Student: The target is Cmr5, a CRISPR type III-B protein from Chloroflexota: MTEQYTRQQTLQQRRAAHAWACVEQVPASIQKKYGSLVRGLPALVQSDGLGQTLAFLKAKAGGNADKEHMVAYNHIADWVSTELQADGDLLTWLLGRSTADYRRATAEALAYLNWLKRFAEAKGWQEEGQ

The starting nanobody is: EVQLQESGGGLVQAGGSLRLSCAASGRTDSILGMGWFRQAPGKEREFVAEILVDIDLTYYADSVKGRFTISRDNAKNTVYLQMNSLKPEDTAVYYCAAMLIDDLDDRYWGQGTQVTVSS

Co-folded model of the target and the binder:
């Protein structure tokens, strides 16, 4: 086992463990909506960027902390802010960051979102007709 | 690069049990996770269970949780699926899958083993 694979495995395992703990806490009442949302978030980040995706989630939440959009925002923000040592609200923090910090945040958000998506798919969480 | 060999499929009556095995060879030190998917006739392949190595995180499709248990023998690079309280709806070809650290978007697949649960 090479040192490179051990480090990559450890980081992916940490992302997976954090994402799984988050998915397990999603209330039953929003699980299908949450699942449909997170299945599409990696593509949205790739197409529109992390900042616009975070702004979309906040706008759709409309101040309602229980809505699936805010739950997903908080899951992404908790992981990314911890890894980048961001202070305060992640969306606000990103507005003041260098291009390098923005790229790091985007890469980490995508890697984490793919675990959320993978677990939502494993759970079968999606809205009917989707 | 990674080869997966399944065993343990067969015919069983409803309420019965089977244990599937999958042995990995090749680039086994790159494996991040191993698990099982299944495909019934006319349906898409669906997730069943997976275990992530080293941290032993296990997760299951809701349809099998409580009835199926995934486990791993690290020394043999082998994953097991213990299937209890089997139902006719569990009838499918079961595929072993491995997820490697350097390509998380694509899994390596075994050839599959048939599980048939009669009523």
């Amino acid at each position: 086992m090479t040192e490179q694979y051990t480090r990559q495995q450890t980081l992916q395992q940490r992302r997976a463990a954090h994402a799984w703990a988050c998915v397990e806490q999603v209330p039953a009442s929003i699980q299908k909506k949450y699942g449909s949302l997170v299945r599409g978030l990696p593509a949205l980040v790739q197409s529109d960027g992390l900042g616009q995706t975070l702004a979309f989630l906040k706008a759709k939440a409309g101040g309602n902390a229980d809505k699936e959009h805010m739950v997903a925002y908080n899951h992404i923000a908790d992981w990314v802010s911890t890894e980048l040592q961001a202070d305060g609200d992640l969306l606000t923090w990103l507005l003041g960051r260098s291009t390098a910090d923005y790229r790091r945040a985007t890469a980490e958000a995508l890697a984490y979102l793919n675990w959320l998506k993978r677990f939502a798919e494993a759970k079968g969480w999606q809205e009917e007709g989707q | 690069e990674v080869q997966l060999q399944e065993s343990g499929g067969g015919l069983v009556q409803a309420g019965g049990s089977l244990r599937l095995s999958c042995a990995a060879s090749g680039r086994t030190d790159s494996i991040l996770g191993m698990g099982w998917f299944r495909q019934a006739p006319g349906k898409e392949r669906e997730f069943v269970a997976e275990i992530l190595v080293d941290i032993d995180l296990t997760y299951y499709a809701d349809s099998v949780k409580g009835r199926f248990t995934i486990s791993r023998d690290n020394a043999k690079n082998t994953v097991y699926l213990q299937m209890n309280s089997l139902k006719p709806e569990d009838t499918a070809v079961y595929y072993c899958a491995a997820m490697l650290i350097d390509d998380l978007d694509d899994r390596y697949w075994g050839q599959g083993t048939q599980v048939t649960v009669s009523s």

Where do they meet?

Tutor: On a largely helical face of the target. Its Tyr5, Gln8, Gln9, Gln12 and Gln13 form a polar stretch, while Trp20, Trp115, Phe119 and Ala122 offer nonpolar surface near Arg118 and Lys123. All structures and binding effects here are computed, not measured. Nanobody numbering is sequential, and each mutant is built on and compared with the incumbent, the best design so far.

Student: In the nanobody's CDR2, Asp54 only grazes target Gln9 and Gln13. What does Asp54Tyr do?

Tutor: Predicted affinity is lower. Tyr54 packs against Gln9 and hydrogen-bonds to it, but binder Leu104 loses target Gln12. Perhaps fitting the long ring disturbs packing elsewhere.

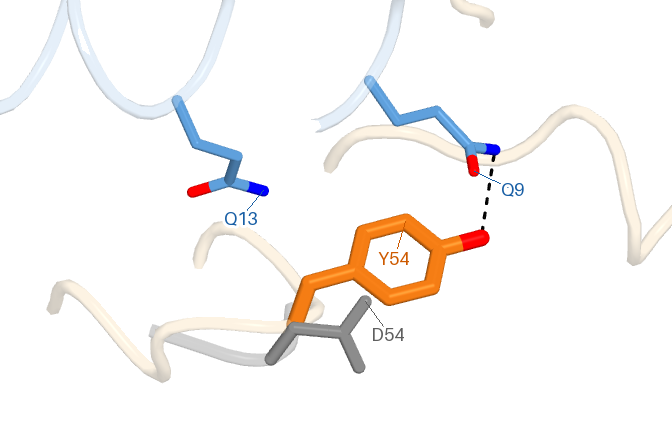
Asp54Tyr beside Gln9 and Gln13, with the old side chain gray, the new one orange and target residues blue. Dashes in these pictures mark polar contacts in a single prediction; some don't hold up in repeat predictions, and the text doesn't count them.

Student: What about Ser30Glu, Leu32Thr, Tyr59Gln and Ile101His together? Ser30 brushes target Tyr5 and Gln9. Leu32 rests on the glutamines and Trp115, Tyr59 on Trp20, Phe119 and Ala122, and Ile101 on the polar stretch.

Tutor: A large predicted loss, with no reliable pose. Three packing residues become more polar, which may be costly, but their effects can't be separated.

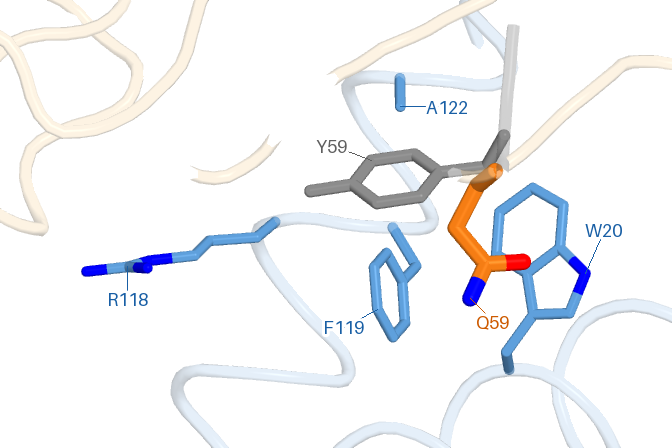
Tyr59Gln with target Trp20, Phe119 and Ala122.

Student: In CDR3, Leu104 lies against target Gln12, and its backbone hydrogen-bonds to Arg118. And Leu104His?

Tutor: It is less likely to bind, by the model. His104 loses both contacts and merely skims Arg118. A flat, polar ring probably seats the loop less well than an aliphatic chain.

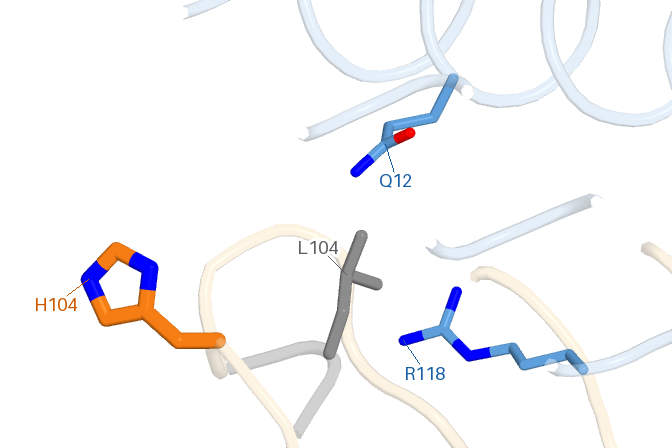
Leu104His with target Gln12 and Arg118.

Student: Suppose we combine Leu57Asp, Tyr59Phe, Ile101Val and Leu104Met. Leu57, like Tyr59, leans on target Trp20.

Tutor: That is predicted to destabilize the complex greatly, leaving its arrangement uncertain. A carboxylate against tryptophan is a plausible culprit, though nothing isolates it.

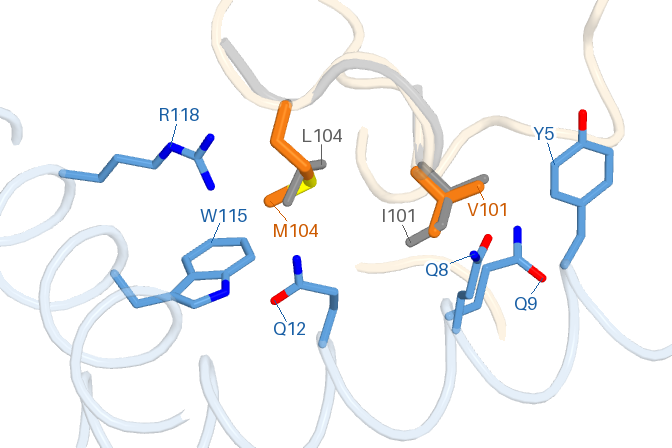
Ile101Val and Leu104Met with target Gln9, Gln12 and Arg118.

Student: Arg107 in CDR3 has no lasting contact with the target. How does Arg107Asp fare?

Tutor: Predicted affinity is much lower, and no dependable pose emerges. The starting contacts don't explain this. Reversing the charge might disturb the loop, which already carries several aspartates.

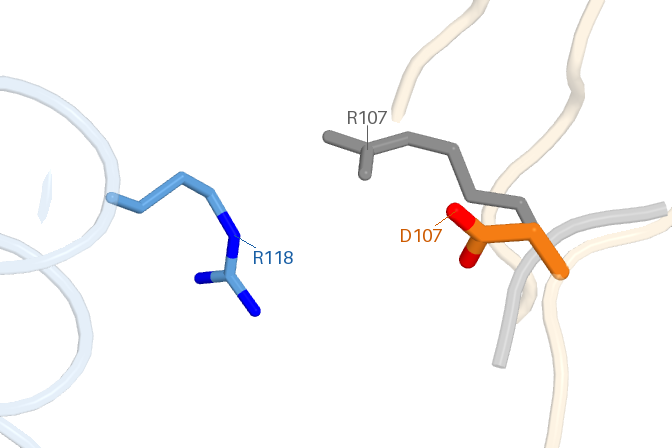
Arg107Asp near target Arg118, overlaid on the incumbent's pose.

Student: And Tyr59Val alone, at the CDR2 residue covering target Trp20, Phe119 and Ala122?

Tutor: A large predicted loss. Val59 keeps Trp20 and Phe119 but not Ala122. It is probably too short to cover this patch without help.

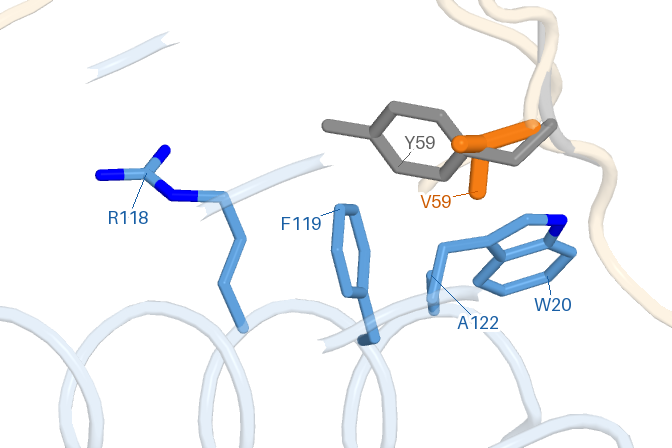
Tyr59Val with target Trp20, Phe119 and Ala122.

Student: Val53 in CDR2 hydrogen-bonds through its backbone to target Gln13. What happens with Val53Ile?

Tutor: Predicted affinity is about the same, so the incumbent stays. Ile53 has no persistent contact, while binder Leu104 picks up target Trp115. The two changes may offset each other.

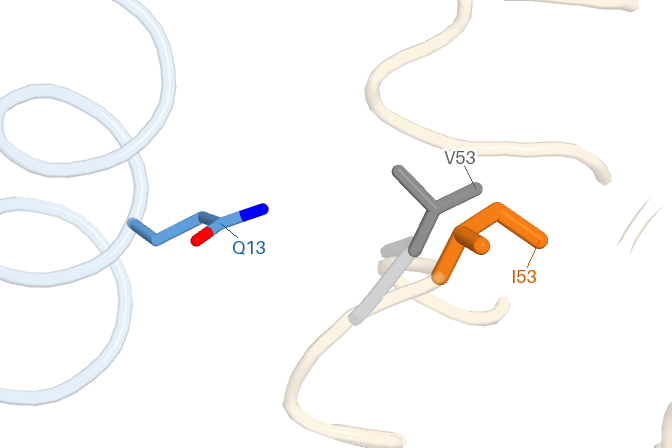
Val53Ile beside target Gln13.

Student: Take Leu52Gln, Ile101Leu, Asp102Glu and Arg107Tyr. Leu52 in CDR2 sits on target Trp115, and Asp102 hardly reaches Tyr5.

Tutor: This mutant is far less likely to bind, by the model, and can't be placed with confidence. An amide may suit Trp115 poorly, but any of the four could contribute.

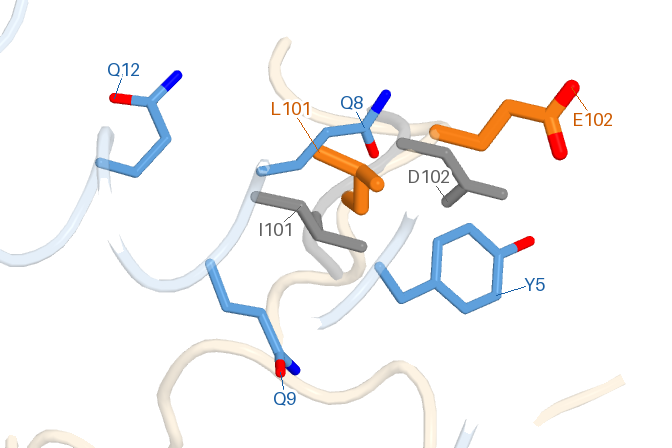
Ile101Leu and Asp102Glu with target Tyr5, Gln8, Gln9 and Gln12, overlaid on the incumbent's pose.

Student: What of Val53Arg, Asp54Ser, Ile101Phe and Arg107Tyr? The first three sites all face the target's glutamines.

Tutor: Predicted affinity falls steeply, and the pose is unresolved. The bulkier Arg53 and Phe101 might crowd that helix, though the cause remains open.

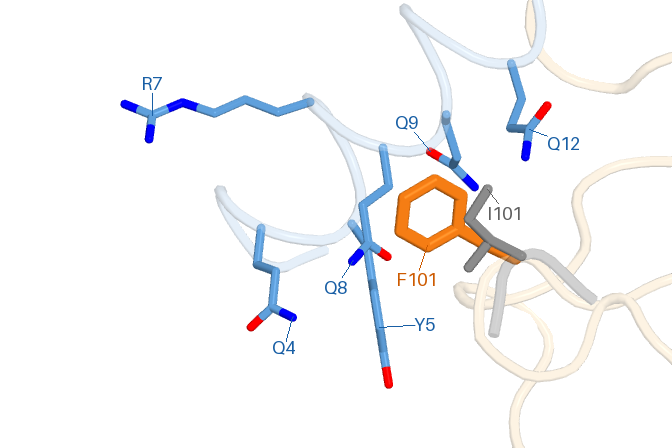
Ile101Phe with target Tyr5, Gln8, Gln9 and Gln12, overlaid on the incumbent's pose.

Student: How about just Leu52Val, at that contact with target Trp115?

Tutor: It is predicted to destabilize the complex severely, with no trustworthy pose. Valine is still hydrophobic but shorter, so reach seems to matter here.

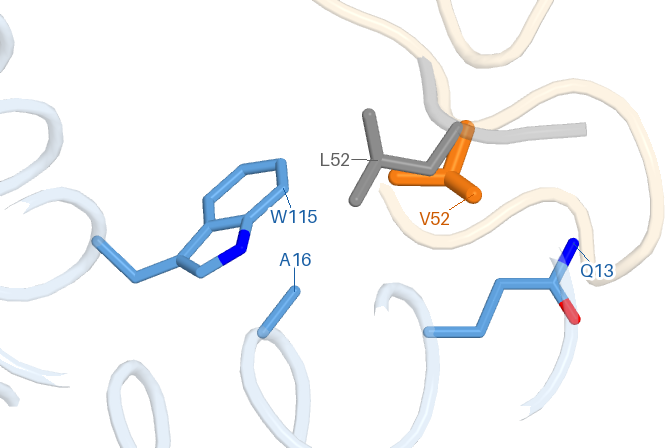
Leu52Val with target Gln13, Ala16 and Trp115, overlaid on the incumbent's pose.

Student: Now Ile31Val, Leu52Phe, Tyr59Trp and Met99Lys. Ile31's backbone bonds to target Gln9, and Met99 shares Trp115 with Leu52.

Tutor: A large predicted loss, without a credible pose. Lys99 could bury a charge, or the two enlarged side chains could compete for room.

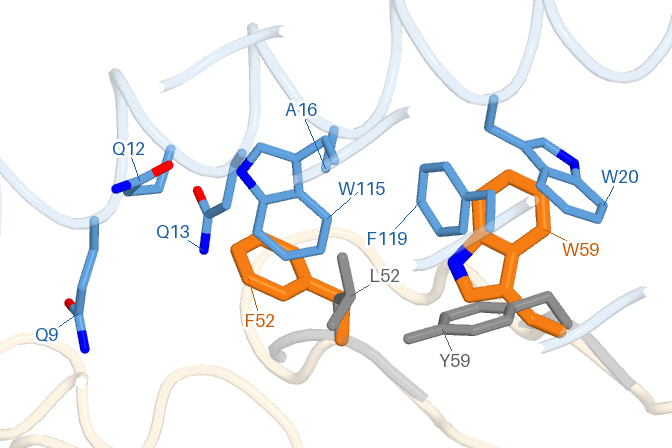
Tyr59Trp and Leu52Phe with target Trp20, Trp115 and Phe119, overlaid on the incumbent's pose.

Student: And Leu52Met, Asp54Ile, Ile55Arg and Ile101Arg? Ile55 lies against target Gln13, and Ile101 against Tyr5, Gln8, Gln9 and Gln12.

Tutor: Predicted affinity is far lower, and the placement is unreliable. Long, charged arginines may replace compact packing badly, but the blame can't be assigned.

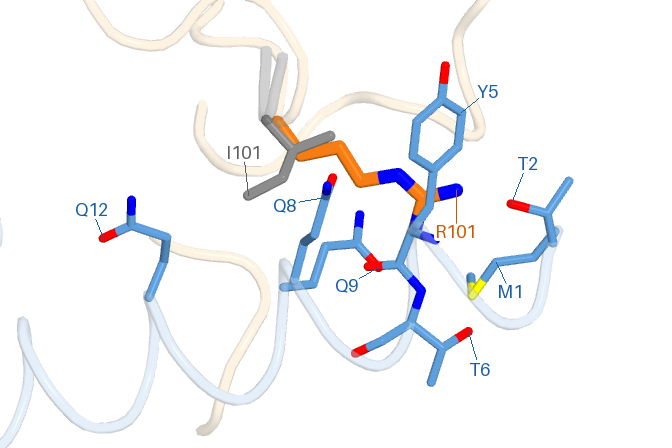
Ile101Arg with target Tyr5, Gln8, Gln9 and Gln12, overlaid on the incumbent's pose.

Student: Consider Asp29Ser, Leu32Val, Leu52Phe and Leu104Phe. In CDR1, Asp29's backbone bonds to target Gln9, while Leu32 spans the glutamines and Trp115.

Tutor: By the model, it is much less likely to bind, and no firm pose appears. Reshaping three packing leucines at once may spoil the fit.

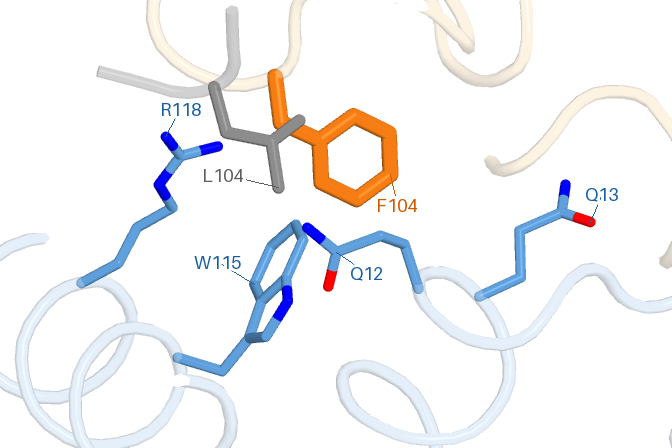
Leu104Phe with target Gln12, Trp115 and Arg118.

Student: What about Arg27Leu, Leu52Phe, Asp54Ile and Tyr59Glu? Arg27 hydrogen-bonds to target Tyr5, Leu52 meets Trp115, Asp54 skims the glutamines, and Tyr59 covers the Trp20 patch.

Tutor: A predicted gain, and this becomes the incumbent. The pose shifts. Phe52 now packs on target Phe119 and Ala122, while Ile54 takes up Trp115, Gln9 and Gln13, adding a backbone hydrogen bond to Gln13. Binder Ile55 gains Ala16, Ala17 and Phe119. In exchange, Leu27 scarcely meets Tyr5, Glu59 keeps only Trp20, and binder Leu32 and Val53 let go of Gln13. Binder Lys65 also ends its like-charge approach to target Lys123.

Student: So which mutation deserves the credit?

Tutor: None is isolated, and both Leu52Phe and Asp54Ile appear in earlier predicted losses. They may cooperate here: Phe52 covers surface that Tyr59 vacates, and Ile54 covers what Leu52 vacates.

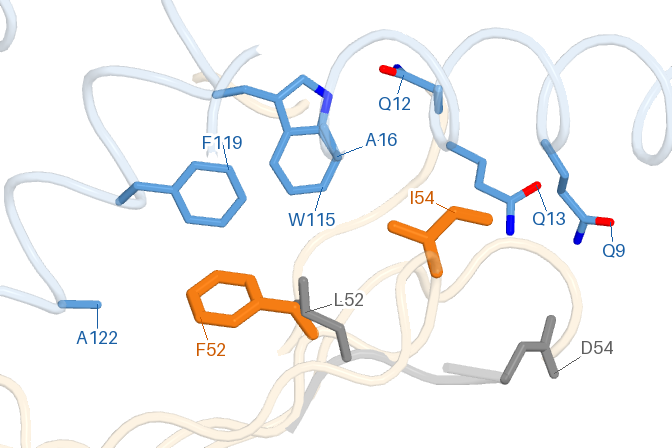
Asp54Ile and Leu52Phe with target Gln13, Trp115, Phe119 and Ala122, the old binder overlaid on the new pose.

Student: In this incumbent, Ile55 contacts target Gln13, Ala16, Ala17 and Phe119. What does Ile55Pro do?

Tutor: It is predicted to destabilize the complex sharply, leaving no convincing pose. Proline offers less reach and constrains the backbone, so it probably distorts this part of CDR2.

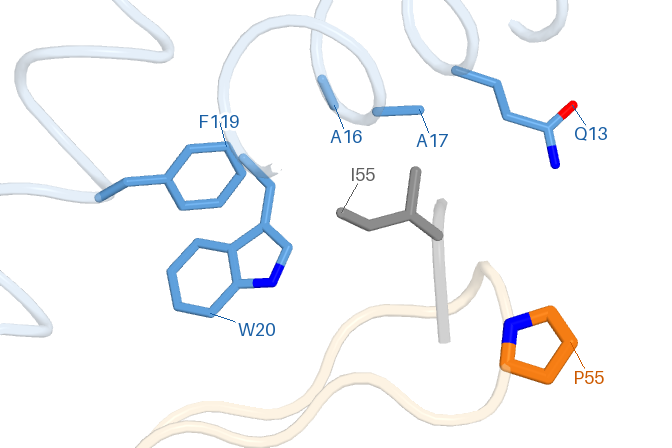
Ile55Pro with target Gln13, Ala16, Ala17 and Phe119, overlaid on the incumbent's pose.

Student: Leu104 now rests on target Asn114 and Trp115, still bonding to Arg118 through its backbone. And Leu104Ile?

Tutor: Predicted affinity is higher, so it is carried forward. Ile104 keeps those contacts, and neighboring Asp105 gains packing on target Asn114. Branching closer to the backbone may settle the loop while preserving its aliphatic character.

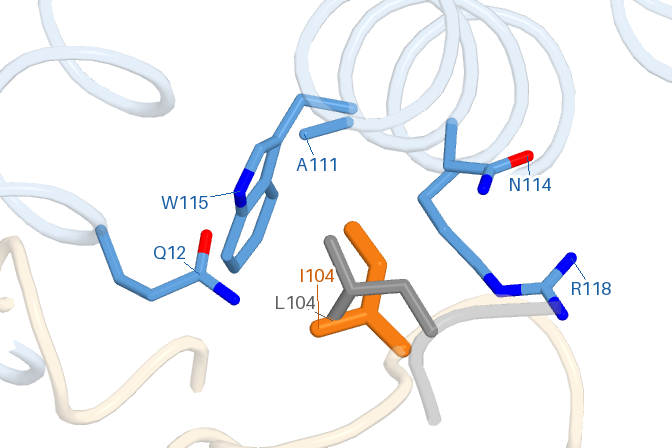
Leu104Ile with target Asn114, Trp115 and Arg118.

Student: Which design is best overall?

Tutor: That one, carrying Arg27Leu, Leu52Phe, Asp54Ile, Tyr59Glu and Leu104Ile. Its predicted affinity is far higher than the start's, and its modelled interface is confident.

Its sequence is: EVQLQESGGGLVQAGGSLRLSCAASGLTDSILGMGWFRQAPGKEREFVAEIFVIIDLTEYADSVKGRFTISRDNAKNTVYLQMNSLKPEDTAVYYCAAMLIDDIDDRYWGQGTQVTVSS

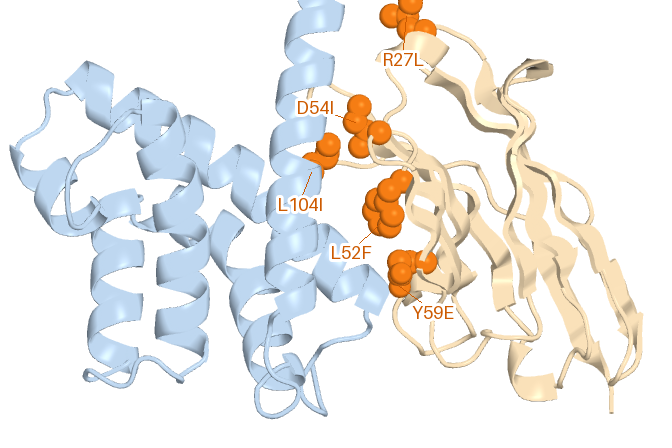
The final complex, with the target pale blue, the binder pale orange and the mutated side chains as orange spheres.

Student: So what does this target want from a binder?

Tutor: The predictions favor broad hydrophobic coverage. Binder Leu32, Ile54, Met99 and Ile104 surround target Trp115. Phe52 covers Phe119 and Ala122, Ile55 lies over Ala16 and Ala17, and Leu57 meets Trp20. The target's glutamines take aliphatic packing, plus backbone hydrogen bonds from binder Asp29, Ile54 and Ile101. Charges pair up along one side, where binder Asp105 forms salt bridges with target Lys117 and Arg118, and Arg107 with Glu121, despite lying near Arg118.

The predictions argue against valine at binder position 52, tyrosine at 54, proline at 55, histidine at 104 and aspartate at 107. They also disfavor shrinking Tyr59 unless another side chain covers its patch.